# Editing a minibinder against RimM

The starting design is a 63-residue minibinder with an extended N-terminal loop followed by three helices. Its target is the ribosome maturation factor RimM from Thermodesulfobacteriota.

Target sequence: MKVPVAKILSTHGLKGEVKVSPLVSSFELLFQTKKFYLSPNSSEELVVESVKKGPGFNVLIFKFKDVDYETAKSLVNQKLYLSLEELPEPLEDEFYYHQIEGFCIKDPFGKIWGKVKEVMPMGEYDLLLIKTPEGFEFYVPMVEEYVVEMDFSSRTIIVQNLEGLIEVQKP

Starting design: RRWRVPGPMPENEDAPLFRALREAYQRGFRDNIEPTLRRMRELAGDNERARKAVAALEEAHAR

Predicted starting complex, target first:
Amino acid sequence: MKVPVAKILSTHGLKGEVKVSPLVSSFELLFQTKKFYLSPNSSEELVVESVKKGPGFNVLIFKFKDVDYETAKSLVNQKLYLSLEELPEPLEDEFYYHQIEGFCIKDPFGKIWGKVKEVMPMGEYDLLLIKTPEGFEFYVPMVEEYVVEMDFSSRTIIVQNLEGLIEVQKP
Amino acid sequence: RRWRVPGPMPENEDAPLFRALREAYQRGFRDNIEPTLRRMRELAGDNERARKAVAALEEAHAR
């Protein structure tokens, strides 16, 4: 299984460099990566020659082997992929965000609030998007004030203090 | 508990706006959170999903 980890935004200069934005919250992962795949279903890869910080925020500049300016232009808007095997093994208290999509959201009293629809990577406080059975969607910051426990065996997240969060997110 | 984040930013019609919100948030978290959240609220405008995201962050930082 391959997951998208970055997107090529534009060319940089005239010698085949490209501006790349992370699709993950960790710059360190992308900065250390030596190759990427060009699709989830293909072995076609781009080998990294160099990487440096780009202009502004959340942009890296990559030079790929055998990529000239015209080839770089053809890569704009494409996503870059890694296999799960190429990602670091998560520590016991770590996980990849795609692993928790669809988890059941409950409070400590057993009330079912809904399911995780997506995870929005914002940085220090990333956000769970919860969808209730009634269709209401609201964000929960992934911090200890709101997220008490994650149980991967039961695919359940225990949350608390949701009333104030929901109130400020109503129309 | 620690959460790792090699996962994609959702690719939907709001993705450009959420990239801008993320950039503002990450920059301001190191500097001054109150003016940062105010700017993020302005960026979100009338976009419902972005408004909810900023509201969640405002609530979390209001302890």
């Amino acid at each position: 299984m391959k997951v998208p980890v970055a997107k090529i935004l534009s060319t940089h200069g005239l010698k085949g460099e490209v501006k790349v934005s992370p699709l993950v919250s960790s710059f360190e992962l992308l900065f250390q990566t030596k190759k990427f795949y060009l699709s989830p279903n293909s072995s076609e890869e781009l080998v990294v020659e160099s990487v440096k910080k780009g202009p502004g925020f959340n942009v890296l500049i990559f030079k790929f082997k055998d990529v000239d300016y015209e080839t770089a232009k053809s890569l704009v808007n494409q996503k870059l992929y890694l296999s799960l095997e190429e990602l670091p093994e998560p520590l016991e208290d770590e996980f990849y965000y795609h692993q928790i999509e669809g988890f059941c959201i409950k409070d400590p009293f057993g009330k079912i609030w809904g399911k995780v629809k997506e995870v929005m990577p914002m940085g220090e406080y990333d956000l769970l998007l919860i969808k209730t059975p009634e269709g209401f969607e609201f964000y929960v910051p992934m911090v200890e004030e709101y997220v008490v426990e994650m149980d991967f065996s039961s695919r359940t997240i225990i949350v608390q203090n949701l009333e104030g969060l929901i109130e400020v997110q109503k129309p | 508990r620690r959460w790792r984040v090699p996962g994609p930013m959702p690719e939907n019609e709001d993705a450009p706006l959420f990239r801008a919100l993320r950039e503002a948030y990450q920059r301001g978290f190191r500097d001054n959170i109150e003016p940062t959240l105010r700017r993020m609220r302005e960026l979100a405008g009338d976009n419902e999903r972005a408004r909810k995201a900023v509201a969640a962050l405002e609530e979390a930082h209001a302890r």

The binder's loop lies along target F95, V24 and L23. Helix 1 rests against the target stretch from M120 to Y125, while helix 3 covers target Y139, P141 and V168.

Nothing here has been tested at the bench: the structures and all effects on binding are computed. Each mutant is compared with the baseline, the best design up to that point.

## R4A, R49A and A53R

The predicted effect is strongly negative. The model cannot place this mutant reliably, so its contacts are unknown. In the baseline, binder R4 touches target F95 and binder A53 sits against target Y139, where arginine may be too bulky.

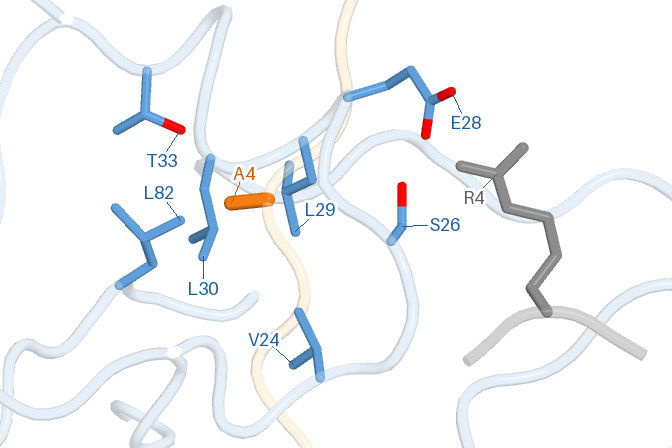
R4A overlaid on the baseline pose near target V24, S26 and L29, with the old side chain gray, the new one orange and target residues blue. These views use one predicted model apiece and draw its polar contacts as dashes; only those that persist from model to model count as bonds in the text.

## E23D, E59A and A60L

Here the predicted effect is positive, and the mutant becomes the baseline. Binder L60 keeps alanine's contacts with target Y125 and P141 and also reaches V143, plausibly filling this hydrophobic patch better. Binder A59 only grazes target L165, which glutamate lay against, and position 23 stays out of contact.

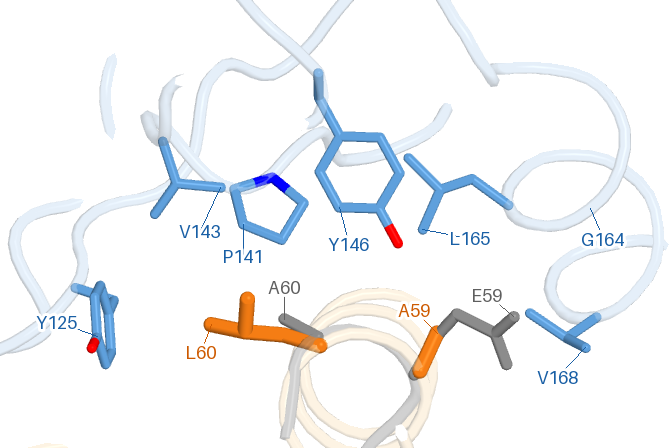
A60L and E59A with target Y125, P141, V143 and L165.

## G7S, D23G and Y25R

This mutant has a negative predicted effect. Binder R25 hydrogen-bonds to the backbone of target M122, but gives up the aromatic ring that leaned on that residue. Binder S7 makes only glancing contacts, and G23, still away from the target, may loosen helix 1.

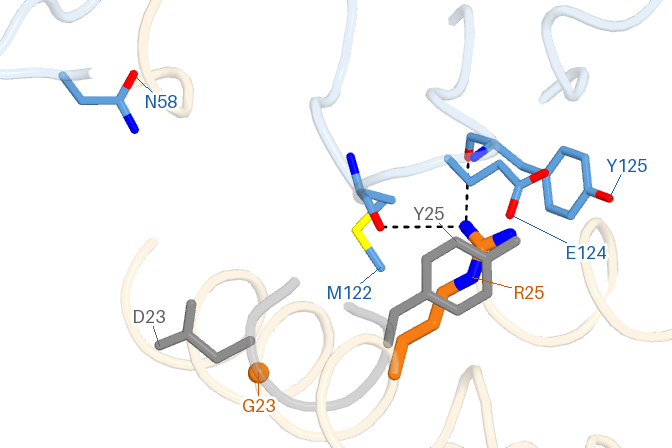
Y25R and D23G with target M122, E124 and Y125.

## R2I, M40A and H61R

The predicted effect is large and negative. Binder H61 rested on target Y125, whereas arginine finds no lasting partner. Binder positions 2 and 40 lose their faint contacts, and binder Y25 leaves target M122, suggesting a weaker hold on that loop.

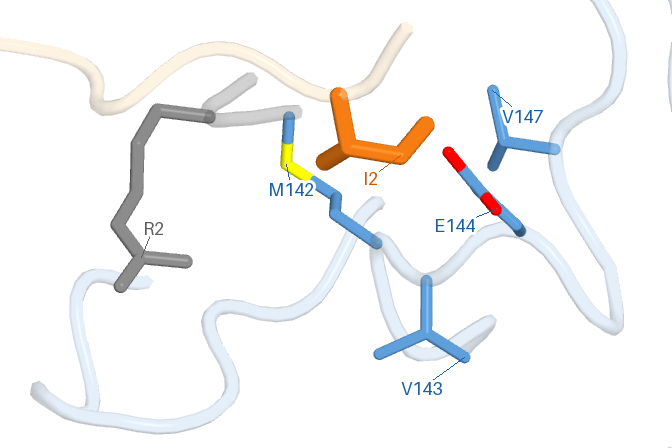
R2I near target M142, V143 and E144, with the old binder overlaid on the new pose.

## N12D, A24I and T36S

These edits have a positive predicted effect and are carried forward. The contacts do not explain why: binder D12 brings a like charge near target E118, and positions 24 and 36 do not engage the target before or after.

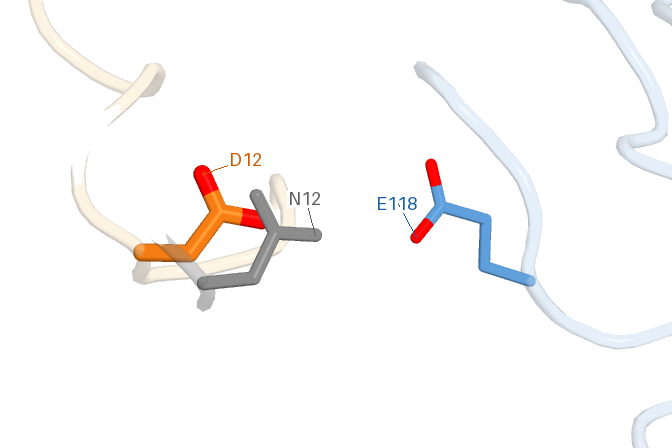
N12D beside target E118.

## R1F, D23N and A55Q

The predicted effect is neutral, so the baseline stands. Binder Q55 adds a hydrogen bond to the backbone of target V168, while binder R51 loses its bonds to target V168 and K170, perhaps an even trade. Binder F1 merely brushes the target, and N23 stays clear.

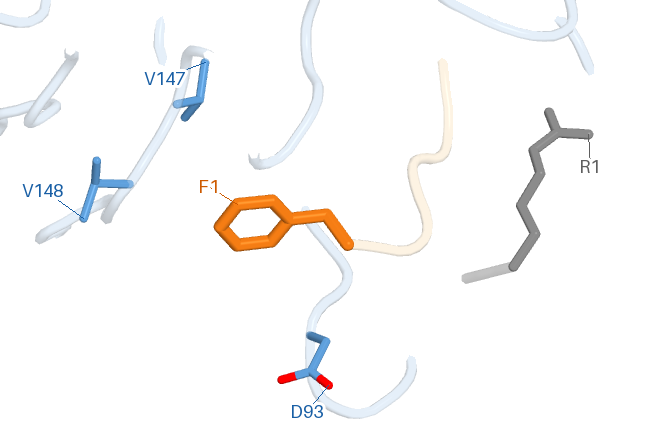
R1F near target D93 and V147, with the old binder overlaid on the new pose.

## D23A, R49Y and A59S

For this trio, the predicted effect is sharply negative. No dependable pose emerges. Binder R49 forms a salt bridge with target E118 in the baseline, which tyrosine cannot reproduce. That makes it a likelier culprit than positions 23 and 59, which had little or no contact.

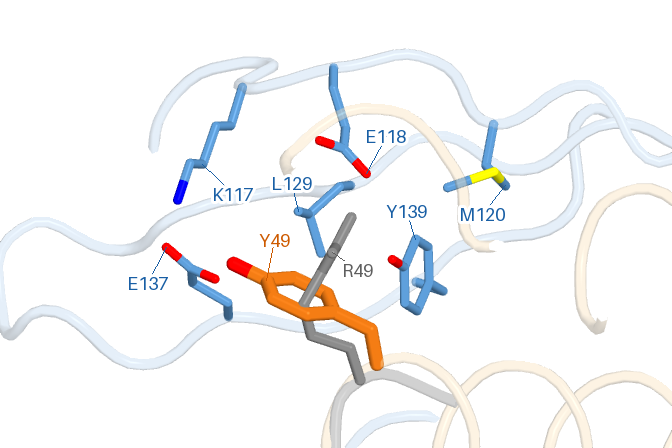
R49Y overlaid on the baseline pose near target E118, M120 and Y139.

## R1D, V5A and R27K

The predicted effect is negligible, and the edits are dropped. Binder A5 retains valine's contact with target F95 but loses Y96. Binder D1 skims target V143 and E144, and position 27 remains uninvolved.

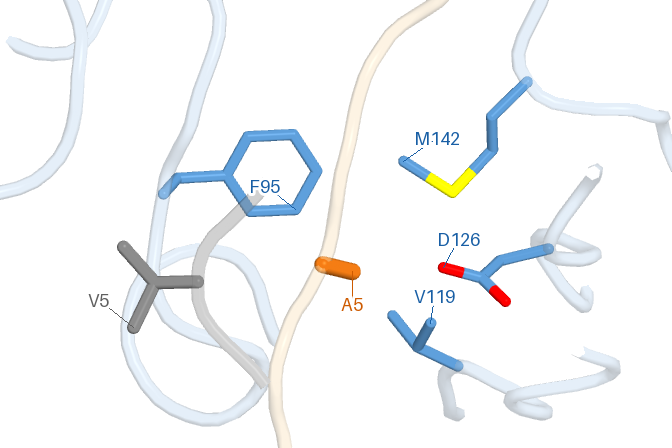
V5A near target F95 and V119, with the old binder overlaid on the new pose.

## E11D, R19Q and N32D

The predicted effect is neutral, leaving the baseline in place. Shortening binder E11 to aspartate breaks its salt bridges with target K7 and K79, so these seem dispensable here. Binder positions 19 and 32 have no lasting contact either way.

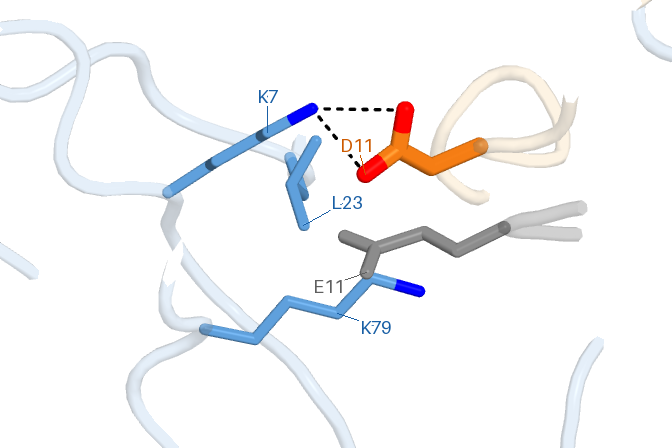
E11D with target K7, L23 and K79.

## G7V, L21Y and H61I

Together these give a strongly negative predicted effect. Binder V7 and Y21 gain contact with target Y97 and M122, respectively, but I61 largely lets go of target Y125. Binder V5 and M9 also lose target F95 and P121, hinting that a side chain at position 7 unsettles the loop.

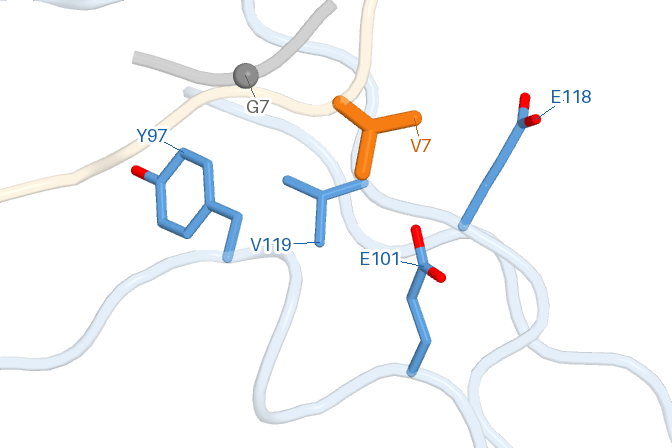
G7V near target Y97 and V119, with the old binder overlaid on the new pose.

## L21Y, K52V and A53V

The predicted effect is heavily negative. Binder V52 still touches target Y139 and Q169, but cannot make lysine's hydrogen bond to the E137 backbone. Binder V53 reaches target L127 while binder A56 loses target P141, possibly through crowding. Binder Y21, like leucine, only grazes target M122.

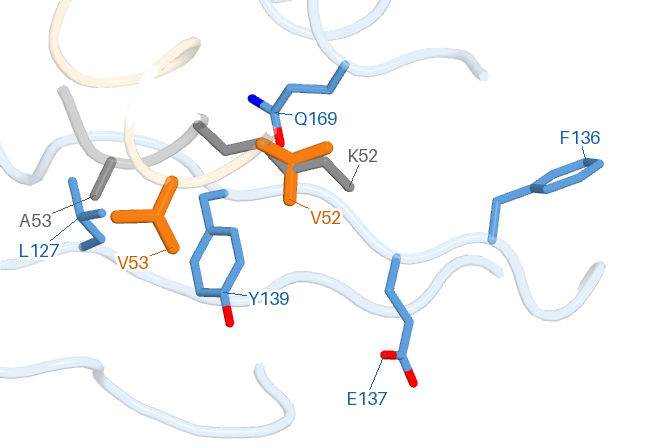
K52V and A53V with target L127, E137, Y139 and Q169.

## P8K, F29H and A56I

A negative predicted effect accompanies these edits. The pose shifts, with binder I56 leaving target Y139 for L165 and Q169, perhaps for lack of room. Binder H29 loses phenylalanine's contacts with target E124 and Y125, and binder K8 loses proline's contact with target P4.

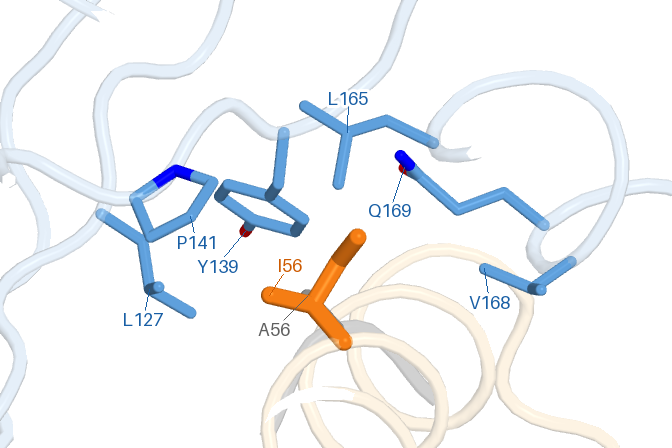
A56I near target Y139, P141 and L165, with the old binder overlaid on the new pose.

## P6A, D31E and E34P

The predicted effect is positive, making this mutant the baseline. Binder P6 made only light contacts, whereas A6 forms backbone hydrogen bonds with target S25 and F95 and nestles against E94 and Y96. Binder G7 now pairs with the backbone of target Y97. Alanine has the backbone NH that proline lacks, which probably helps, though the non-contacting E31 and P34 may also contribute.

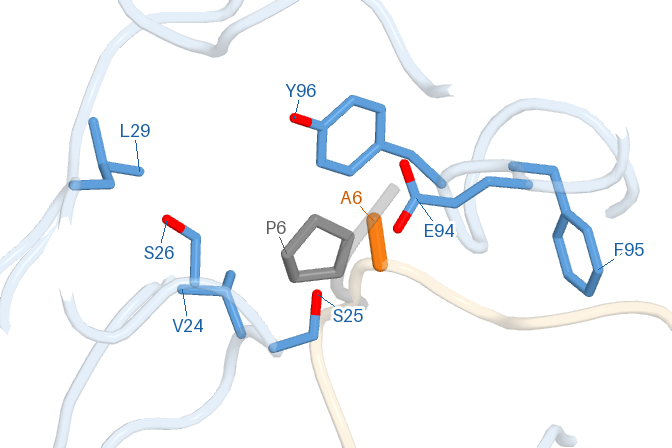
P6A with target S25, E94, F95 and Y96.

## F18I, Y25V and L60V

This time the predicted effect is strongly negative. The edited residues keep their target partners: M120, M122, and Y125 with P141, respectively. Smaller, β-branched side chains may cover them less well and suit helices poorly. Binder G7 and M9 also lose their backbone bonds to target Y97 and L23.

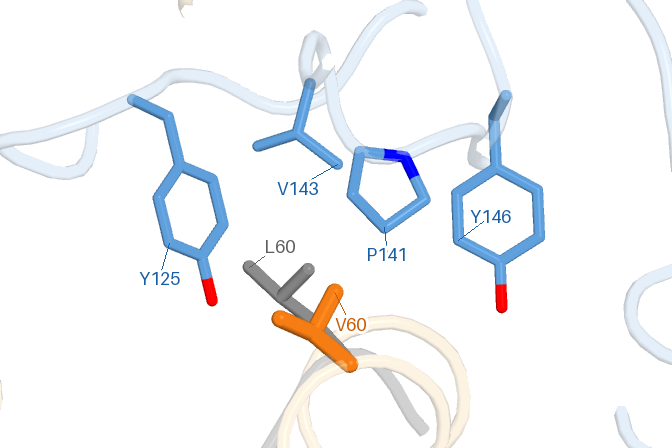
L60V with target Y125, P141 and V143.

## A6G, R30K and L57A

The mutant's predicted effect is negative. Binder G6 trades the bonds to target S25 and F95 for one to Y97. Glycine has an NH too, so alanine's methyl group or stiffer backbone may matter. Binder A57 loses leucine's contacts with target M122 and L127, and binder K30 misses target F57, which arginine reached.

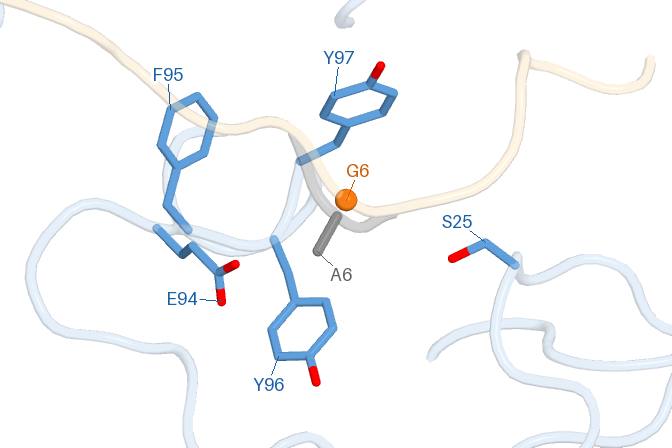
A6G with target S25, F95 and Y97.

## E11I, F29L and R49Q

The predicted effect comes out negative. Binder Q49 keeps a hydrogen bond to target Y139 but loses the salt bridge with E118. Binder I11 retains target L23 while losing K7 and K79, and binder L29 keeps phenylalanine's partners. Since the mutant with E11D was neutral, the missing charge at 49 is the stronger suspect.

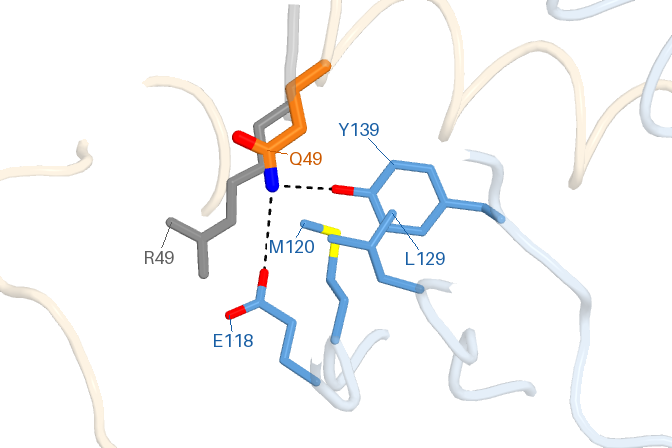
R49Q with target E118, M120 and Y139.

## What RimM wants from a binder

The best design carries P6A, N12D, E23D, A24I, D31E, E34P, T36S, E59A and A60L. Its predicted effect relative to the start is strongly positive, and its interface is modelled with confidence.

Final design: RRWRVAGPMPEDEDAPLFRALRDIYQRGFRENIPPSLRRMRELAGDNERARKAVAALEALHAR

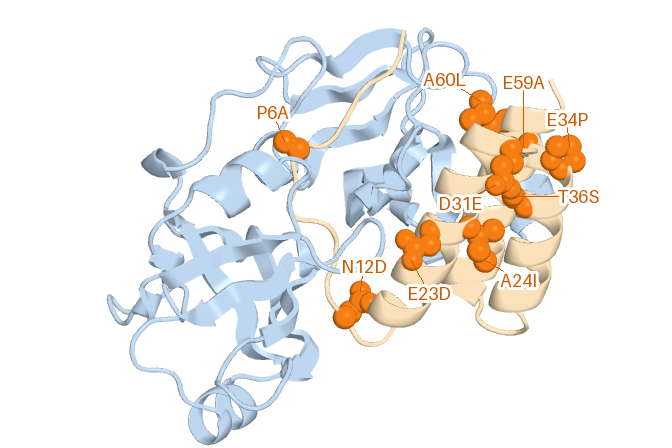
The final complex, with the target pale blue, the binder pale orange and side chains that differ from the start as orange spheres.

Because edits came in groups, preferences at single positions are inferences. The predictions favor an extended binder loop whose backbone pairs with target L23, S25, F95 and Y97, with alanine at position 6 and glycine at 7. Binder W3 lies against target M142, V147 and M150.

On the helices, they favor aromatic residues at binder 18, 25 and 29, along target M120 to Y125, and leucines at 57 and 60 against target L127, Y125 and P141. Small alanines suit binder 53 and 56, over target Y139. Binder R49 pairs with target E118, while binder R51 and K52 bond to the target backbone around Q169 and E137.

The predictions argue against enlarging binder 7, 53 or 56, shrinking 57 or 60, or putting tyrosine at 21. They also favor leaving R49 and H61 alone, since every mutant that replaces either scores below its baseline.